The binder covers two stretches of a Planococcaceae thioredoxin: a helix with exposed nonpolar side chains, and a helix near the C-terminus where nonpolar residues lie beside acidic ones. The design is a 90-residue minibinder that meets this surface mainly with its first two helices.

Target sequence: MEEWSIDQWNKERTNTEQTALFVYTTMCGTCQVAEKMLAIIQTMRPNLRIGKINVQFASQLVEQYKIESVPCLLVEKQGNMEQKLYAFQSVPYLLEIFDKKTLT

Starting binder sequence: NSYKRFVERLKKLSKKRVFIAAQRIYDYHKEGGMSKSDFIRAMKEVFKRALGDEEAEKKYGYEKLAKMSADEIFAAVKEAIKKAPDRPDQ

In silico complex, binder last:
């Protein structure tokens, strides 16, 4: 999973039909588990653009998206916010998030 | 809650991507991120993709896989994918 800047996130979200950003911190076991789930998702969805950003470099995004904790996944479709996710329940759950038009 | 979308995605993937997905699921299980029962459920769908539904259920039903170690299951999955017909990613 590629590390993205805020500028890269904004470029990706405006240039692709579906984009996600994984917001994390270092020394975070739950973040490591979530990233491995997302790697499986990305293997199964080769055209899905997923990047990651360390929350310490993401203060603008924290304010903009009202991010309350990490790990957090921002999911956008056609440049519009679809979901802000904190619970990485399972691989089938995450596939459902990316494959349907409505959330939860 | 079902593996329905997981199955649909696997049916669209090339052998190469099926193998990579199976490897990543195996590694995730080995690190404690996934229970053996969830690992078995995922690997059953990989067997179905590689062998077809009838053959996979005949050879690798849940009861048989439950008696196998994760290492034995993954070794069998690798062999099944190697022999499977290829197709481009969809």
């Amino acid at each position: 999973m590629e590390e993205w800047s805020i500028d890269q996130w904004n470029k990706e979200r405006t240039n692709t039909e579906q984009t996600a950003l994984f917001v994390y911190t270092t020394m975070c076991g739950t973040c490591q588990v979530a990233e491995k789930m997302l790697a499986i998702i990305q293997t199964m969805r080769p055209n899905l653009r997923i990047g990651k950003i360390n929350v310490q470099f993401a203060s603008q995004l924290v304010e903009q998206y009202k991010i309350e904790s990490v790990p957090c996944l921002l999911v956008e479709k056609q440049g519009n916010m679809e979901q802000k996710l904190y619970a990485f329940q399972s691989v089938p759950y995450l596939l459902e998030i990316f494959d349907k038009k409505t959330l939860t | 809650n079902s593996y329905k979308r997981f199955v649909e995605r696997l049916k669209k993937l090339s052998k190469k991507r099926v193998f990579i997905a199976a490897q990543r699921i195996y590694d995730y299980h080995k690190e404690g991120g996934m229970s053996k029962s969830d690992f078995i459920r995922a690997m059953k769908e990989v067997f179905k993709r590689a062998l077809g539904d009838e053959e996979a259920e005949k050879k690798y039903g849940y009861e048989k896989l439950a008696k196998m170690s994760a290492d034995e299951i993954f070794a069998a999955v690798k062999e099944a994918i190697k022999k499977a017909p290829d197709r481009p990613d969809q």

Binder helix 1 reaches the target's Met44, Pro92 and Leu95, along with the acidic Glu96 and Asp99. Helix 2 runs past the target's Lys36, Ala39, Ile40 and Thr43. Each step edits the best binder so far, called the reference, and is compared with it. All structures and outcomes here are computed predictions, untested by experiment.

## Step 1: Arg5 and Tyr28

Is the binder worse with leucine in place of both Arg5 and Tyr28?

Result: No, it is predicted to bind far better, and becomes the reference. In helix 1, Leu5 still rests against the target's Glu96 and Asp99, without arginine's salt bridge. In helix 2, Leu28 keeps only target Ile40 of the tyrosine's partners, and binder Arg24 now reaches Ile40 too. The leucines may simply fit more comfortably, though neither can be credited alone.

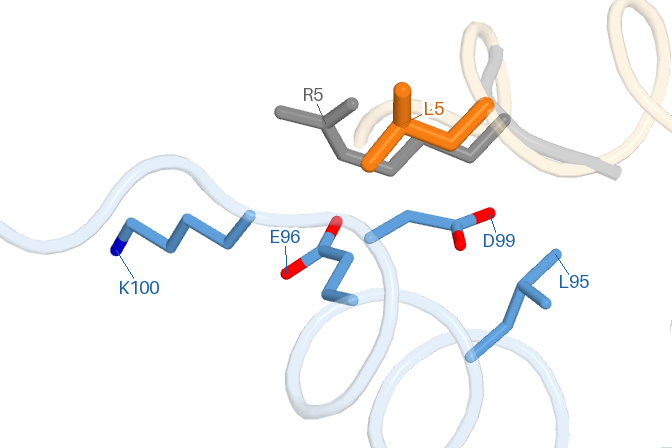
Leucine (orange) in place of Arg5 (gray), with the target's Glu96, Asp99 and their neighbours in blue. In every panel, a dashed line is a polar contact in that particular model; the text follows the consensus of the predictions, so the two can differ.

## Step 2: Ser2 and Leu13

True or false: glutamate in place of Ser2, with phenylalanine in place of Leu13, weakens the binder?

Result: True, modelled binding is far weaker, and both edits are dropped. Glu2 touches the target's Pro92, while Phe13, in the loop after helix 1, keeps leucine's contact with target Met44. An added negative charge near target Glu96 may be unwelcome, or the ring may be too bulky.

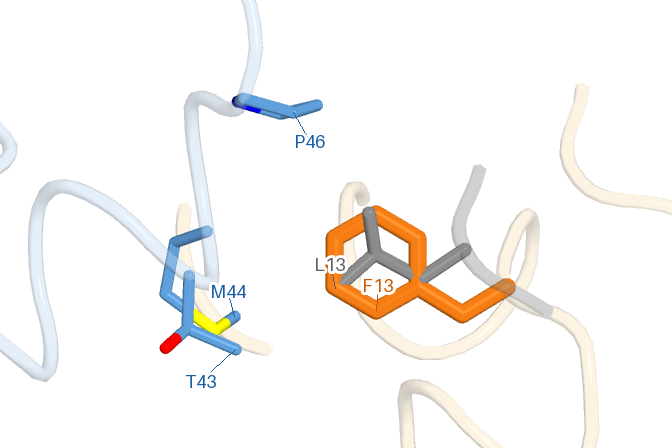
Phenylalanine in place of Leu13, beside the target's Thr43, Met44 and Pro46.

## Step 3: Asn1 and Arg24

With tyrosine in place of Asn1 and serine in place of Arg24, is binding increased, decreased or unchanged?

Result: Greatly decreased in the prediction, so the reference stays. At the binder's tip, Tyr1 gains contacts with target Gln89 and Tyr93. In helix 2, Ser24 still touches target Ile40 but loses arginine's hydrogen bonds to the target's Thr43 and Ala39 backbone. Shortening this central side chain plausibly costs more than the tip gains.

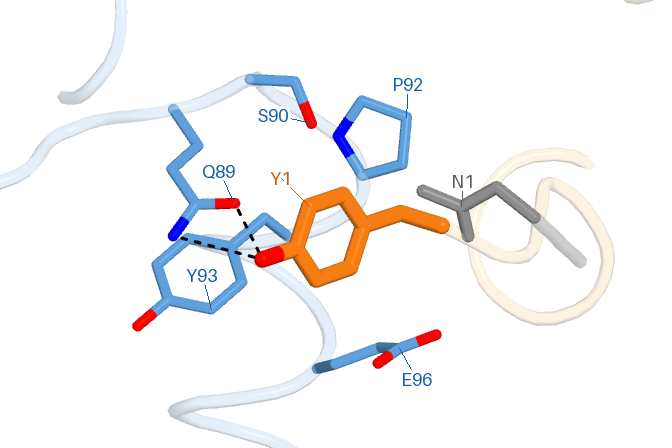
Tyrosine in place of Asn1, near the target's Gln89, Pro92 and Tyr93.

## Step 4: Ile25

Does glutamine in place of Ile25 make a worse binder than the reference?

Result: Yes, it is predicted to bind far worse, and isoleucine stays. Ile25, in helix 2, lies against the target's Ile40, a nonpolar pairing that a polar amide would probably spoil. The variant cannot be placed reliably on the target, so its new contacts are unknown.

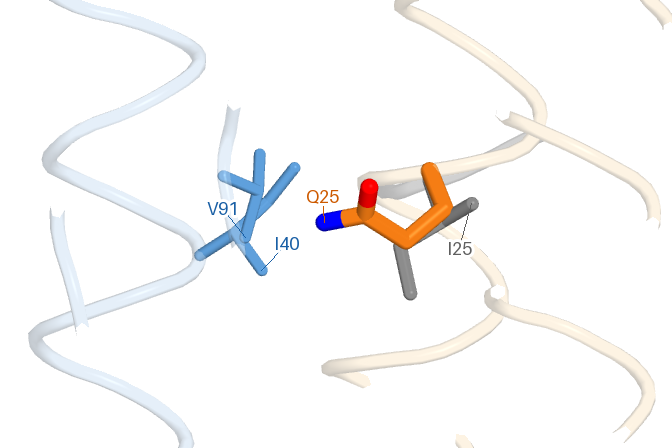
Glutamine in place of Ile25, overlaid on the reference's pose, with the target's Ile40 and Val91.

## Step 5: Leu5 and Arg17

True or false: lysine in place of Leu5, with histidine in place of Arg17, gives a weaker binder?

Result: True, it is expected to be weaker, and neither edit is kept. Lys5 touches the target's Leu95, Glu96 and Asp99 but forms no salt bridge. In helix 2, His17 touches target Thr43, losing arginine's hydrogen bond to that residue's backbone and its contact with target Pro46. Histidine's shorter reach may be responsible, but lysine could contribute.

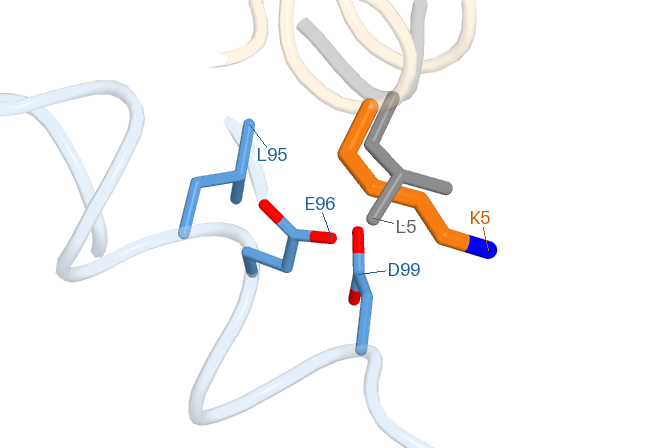
Lysine in place of Leu5, beside the target's Leu95, Glu96 and Asp99.

## Step 6: Leu5

Does tyrosine in place of Leu5 increase binding, decrease it or leave it unchanged?

Result: Predicted binding increases, and this variant becomes the reference. Tyr5 keeps the contacts with target Glu96 and Asp99 and extends to target Lys100. Its broad ring may offer these side chains more surface, with a hydroxyl suited to their polar surroundings.

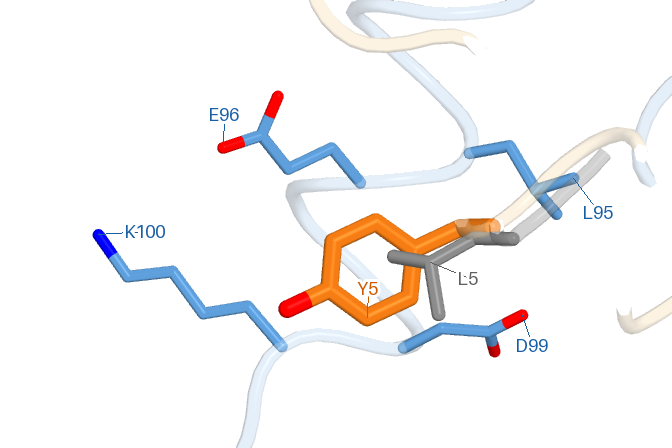
Tyrosine in place of Leu5, beside the target's Glu96, Asp99 and Lys100.

## Step 7: Tyr5

Is the binder worse with arginine in place of Tyr5?

Result: Yes, its computed binding is worse, so tyrosine stays. Arg5 forms a salt bridge with target Glu96 and a hydrogen bond to the backbone of target Asp99, but leaves target Lys100. Binder Ser2 and Phe6 also gain contacts, so the contacts explain the decline poorly. Perhaps an exposed salt bridge repays little of the cost of displacing water.

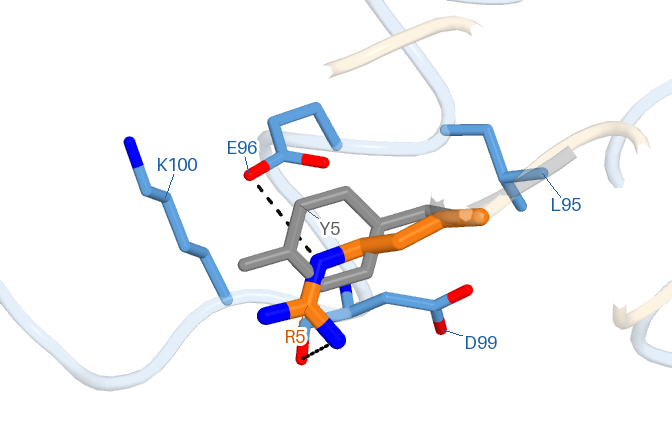
Arginine in place of Tyr5, beside the target's Glu96, Asp99 and Lys100.

## Step 8: Leu13 and Arg24

True or false: methionine in place of Leu13, with threonine in place of Arg24, weakens binding?

Result: True, it weakens in the prediction, and the reference stands. Met13 still meets target Met44, though binder Arg9 no longer does. Thr24 touches the target's Lys36 and Ile40 but gives up the hydrogen bonds to its Ala39 and Thr43. Like serine, threonine may be too short here, although again a second edit clouds the comparison.

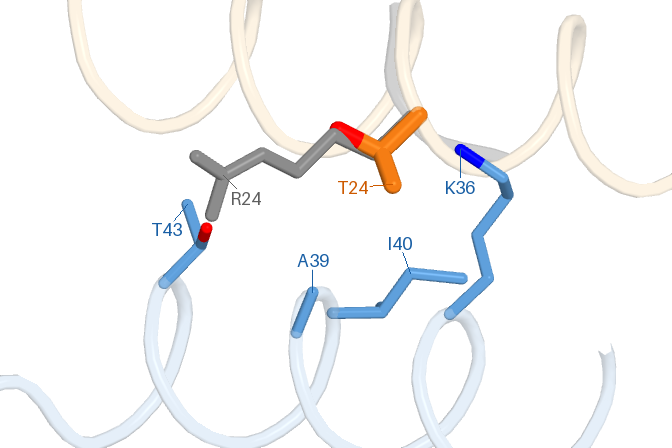
Threonine in place of Arg24, with the target's Lys36, Ala39, Ile40 and Thr43.

## Step 9: Ile20 and Arg24

With lysine in place of Ile20 and methionine in place of Arg24, does binding rise, fall or hold steady?

Result: Modelled binding rises, and both edits enter the reference. In helix 2, Lys20 keeps isoleucine's contact with target Thr43. Met24 lacks arginine's hydrogen bonds yet lies across the target's Ala39, Ile40 and Thr43, suggesting that covering this patch matters more than bonding to it. Binder Ser2 also gains a hydrogen bond to target Glu96, and binder Phe6 and Leu28 reach target Pro92 and Lys36, respectively. Either edit could supply the improvement.

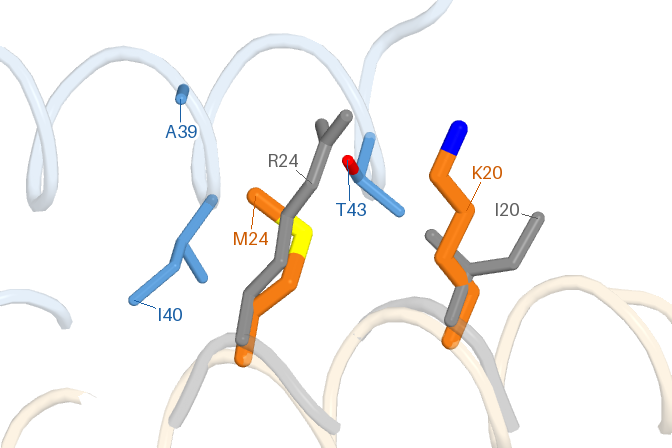
Methionine in place of Arg24 and lysine in place of Ile20, with the target's Ala39, Ile40 and Thr43.

## Step 10: Ala21

Does valine in place of Ala21 leave the binder worse than the reference?

Result: No, it is predicted to bind about the same, and alanine stays. From helix 2, Ala21 only grazes the target's Thr43 and Met44, whereas valine settles against both. There seems to be room for the larger side chain, but little reward for filling it.

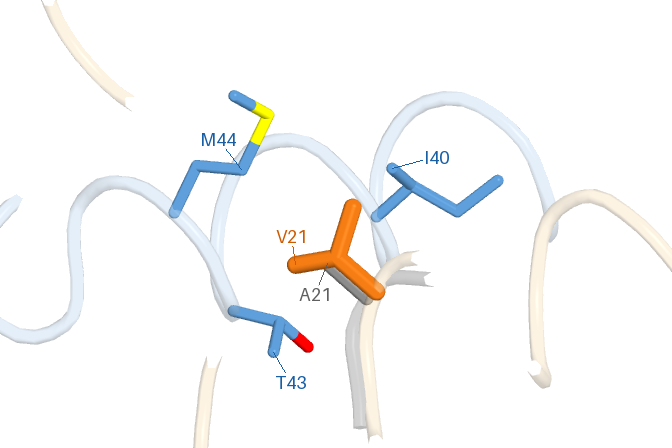
Valine in place of Ala21, near the target's Ile40, Thr43 and Met44.

## Step 11: Tyr5 and Leu51

True or false: leucine in place of Tyr5, with lysine in place of Leu51, makes the binder weaker?

Result: False, computed binding barely shifts, and the reference is retained. Leu5 loses the target's Asp99 and Lys100, and binder Arg9 loses its salt bridge to that aspartate. Position 51, in helix 3, has no lasting target contact with either side chain. Tyrosine's earlier advantage does not show here, and the contacts do not say why.

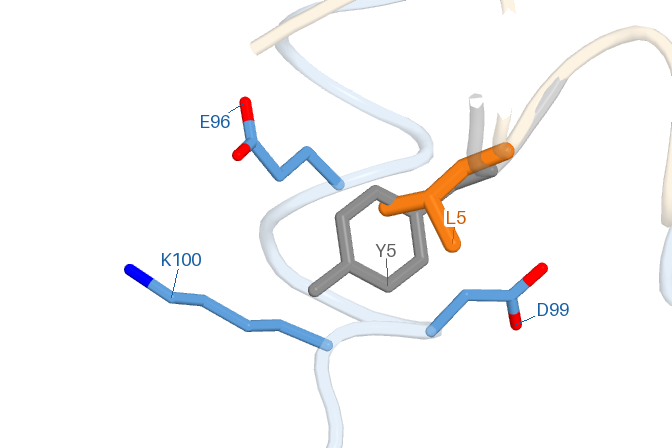
Leucine in place of Tyr5, with the target's Glu96, Asp99 and Lys100.

## Step 12: Leu10 and Met24

Is binding increased, decreased or unchanged by methionine in place of Leu10 and tyrosine in place of Met24?

Result: Decreased, as modelled, so both edits are set aside. In helix 1, Met10 keeps the contact with target Met44. Tyr24 gains target Lys36 but leaves target Thr43, whose backbone also loses its hydrogen bond from binder Arg17. A rigid ring may follow this surface less well than flexible methionine, though Met10 could share the blame.

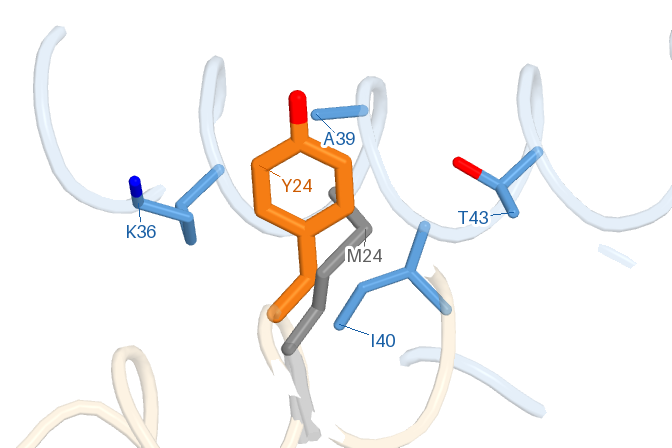
Tyrosine in place of Met24, with the target's Lys36, Ala39, Ile40 and Thr43.

## Step 13: Tyr5 and Leu51

Is the binder worse with leucine in place of Tyr5 and glutamate in place of Leu51?

Result: No, it is expected to bind about as well, and the reference stays. Leu5 again touches only target Glu96, and the salt bridge from binder Arg9 is again lost. Glu51 makes no stable contact with the target. Opposite charges fare alike at position 51, which suggests that it matters little to the interface.

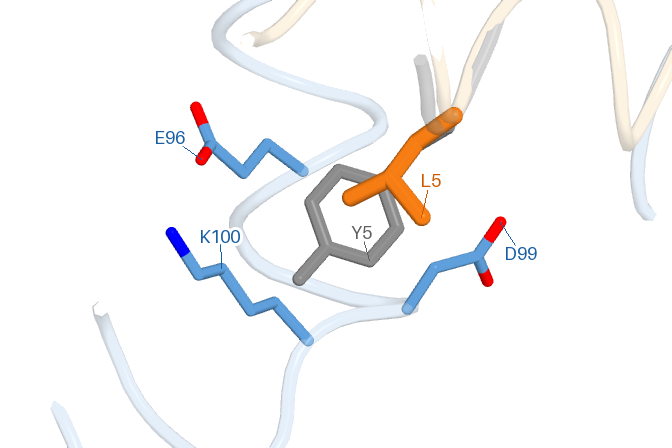
Leucine in place of Tyr5, near the target's Glu96, Asp99 and Lys100.

## Step 14: Tyr5

True or false: proline in place of Tyr5 weakens the binder?

Result: True, predicted binding is weaker, and tyrosine remains. Pro5 keeps only target Glu96. Binder Ser2 loses its hold on target Pro92 and Glu96, and binder Arg9 loses its salt bridge. Proline lacks the backbone hydrogen used in helical hydrogen bonding, so it may distort the start of helix 1.

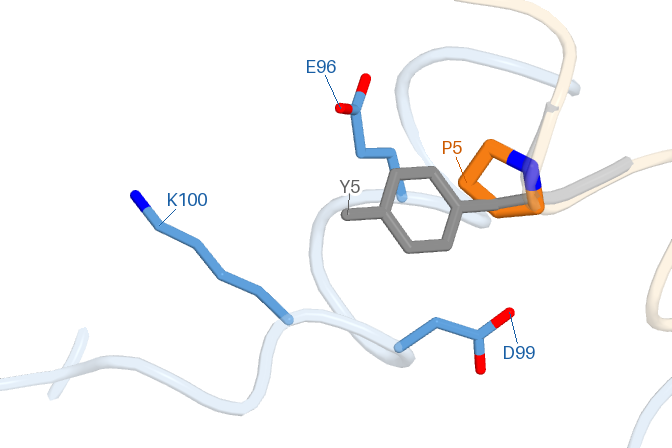
Proline in place of Tyr5, with the target's Glu96, Asp99 and Lys100.

## Step 15: Tyr5 and Arg9

With leucine in place of Tyr5 and glutamine in place of Arg9, is binding increased, decreased or unchanged?

Result: Essentially unchanged in the prediction, so neither edit is adopted. Leu5 keeps target Glu96 and Asp99 but loses Lys100. In helix 1, Gln9 gives up the salt bridge to target Asp99 and the contact with target Leu95. It also hydrogen-bonds to the backbone of target Met44 and removes a positive charge beside target Arg45, so gains and losses may cancel.

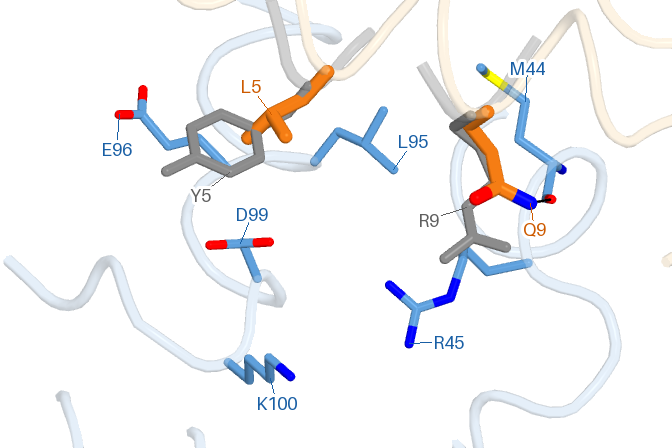
Glutamine in place of Arg9 and leucine in place of Tyr5, with the target's Met44, Arg45, Glu96 and Asp99.

## Step 16: Leu13 and Leu28

Does asparagine in place of Leu13, with phenylalanine in place of Leu28, make a worse binder?

Result: Yes, it is predicted to bind far worse, and the reference stands. Asn13 loses target Met44, while Phe28 spreads from target Lys36 onto Val33, Met37 and Ile40. The binder shifts, so that its Asp38 and Arg41 meet target Pro92 instead of its Ser2 and Tyr3. A lost nonpolar anchor, an intrusive ring or both could be the cause.

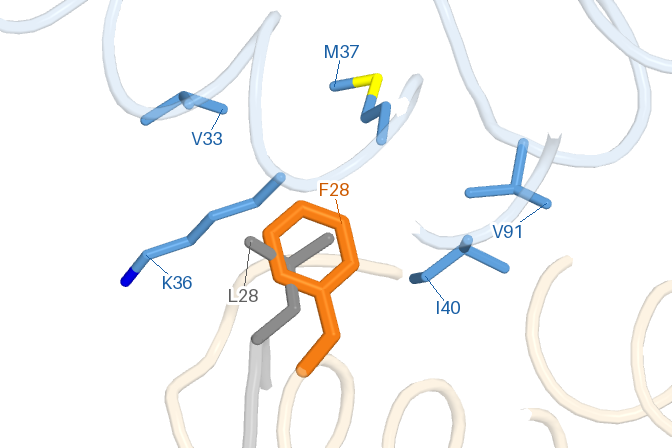
Phenylalanine in place of Leu28, with the target's Val33, Lys36, Met37 and Ile40.

## What the target wants

The best design comes from step 9 and is predicted to bind far better than the start. It has tyrosine in place of Arg5, lysine in place of Ile20, methionine in place of Arg24 and leucine in place of Tyr28.

Final binder sequence: NSYKYFVERLKKLSKKRVFKAAQMIYDLHKEGGMSKSDFIRAMKEVFKRALGDEEAEKKYGYEKLAKMSADEIFAAVKEAIKKAPDRPDQ

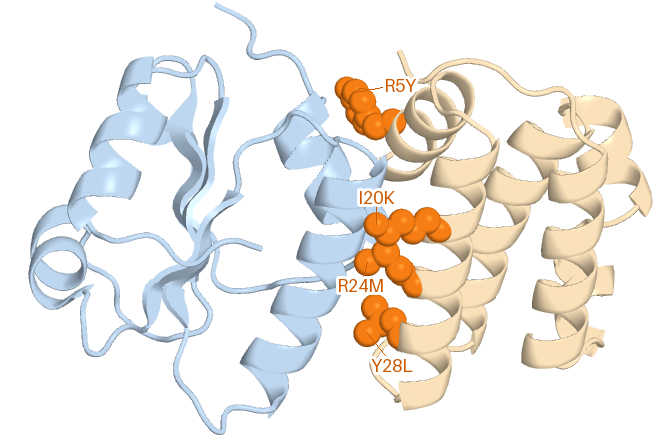
The final complex, with the target pale blue, the binder pale orange and side chains that differ from the start as orange spheres.

The predictions favor a nonpolar centre, with binder Phe6, Leu10 and Leu13 around target Met44 and binder Ile25 against target Ile40. Paired edits point to a long, flexible side chain at position 24, spanning the target's Ala39, Ile40 and Thr43, and to leucine over an aromatic ring at 28.

At the rim, the favored binder sets Arg17 and Lys20 against target Thr43 and pairs Glu31 with target Lys36. At position 5, tyrosine outperforms arginine despite the acidic surroundings, while leucine keeps pace in some combinations. Positions 9, 21 and 51 appear to tolerate the edits tried.

The predictions argue against glutamine at 25 and proline at 5. Less certainly, since these edits come in pairs, they disfavor short polar residues or tyrosine at 24, and replacing Leu13 or Arg17. Extra contacts and salt bridges do not by themselves bring better predicted binding on this surface.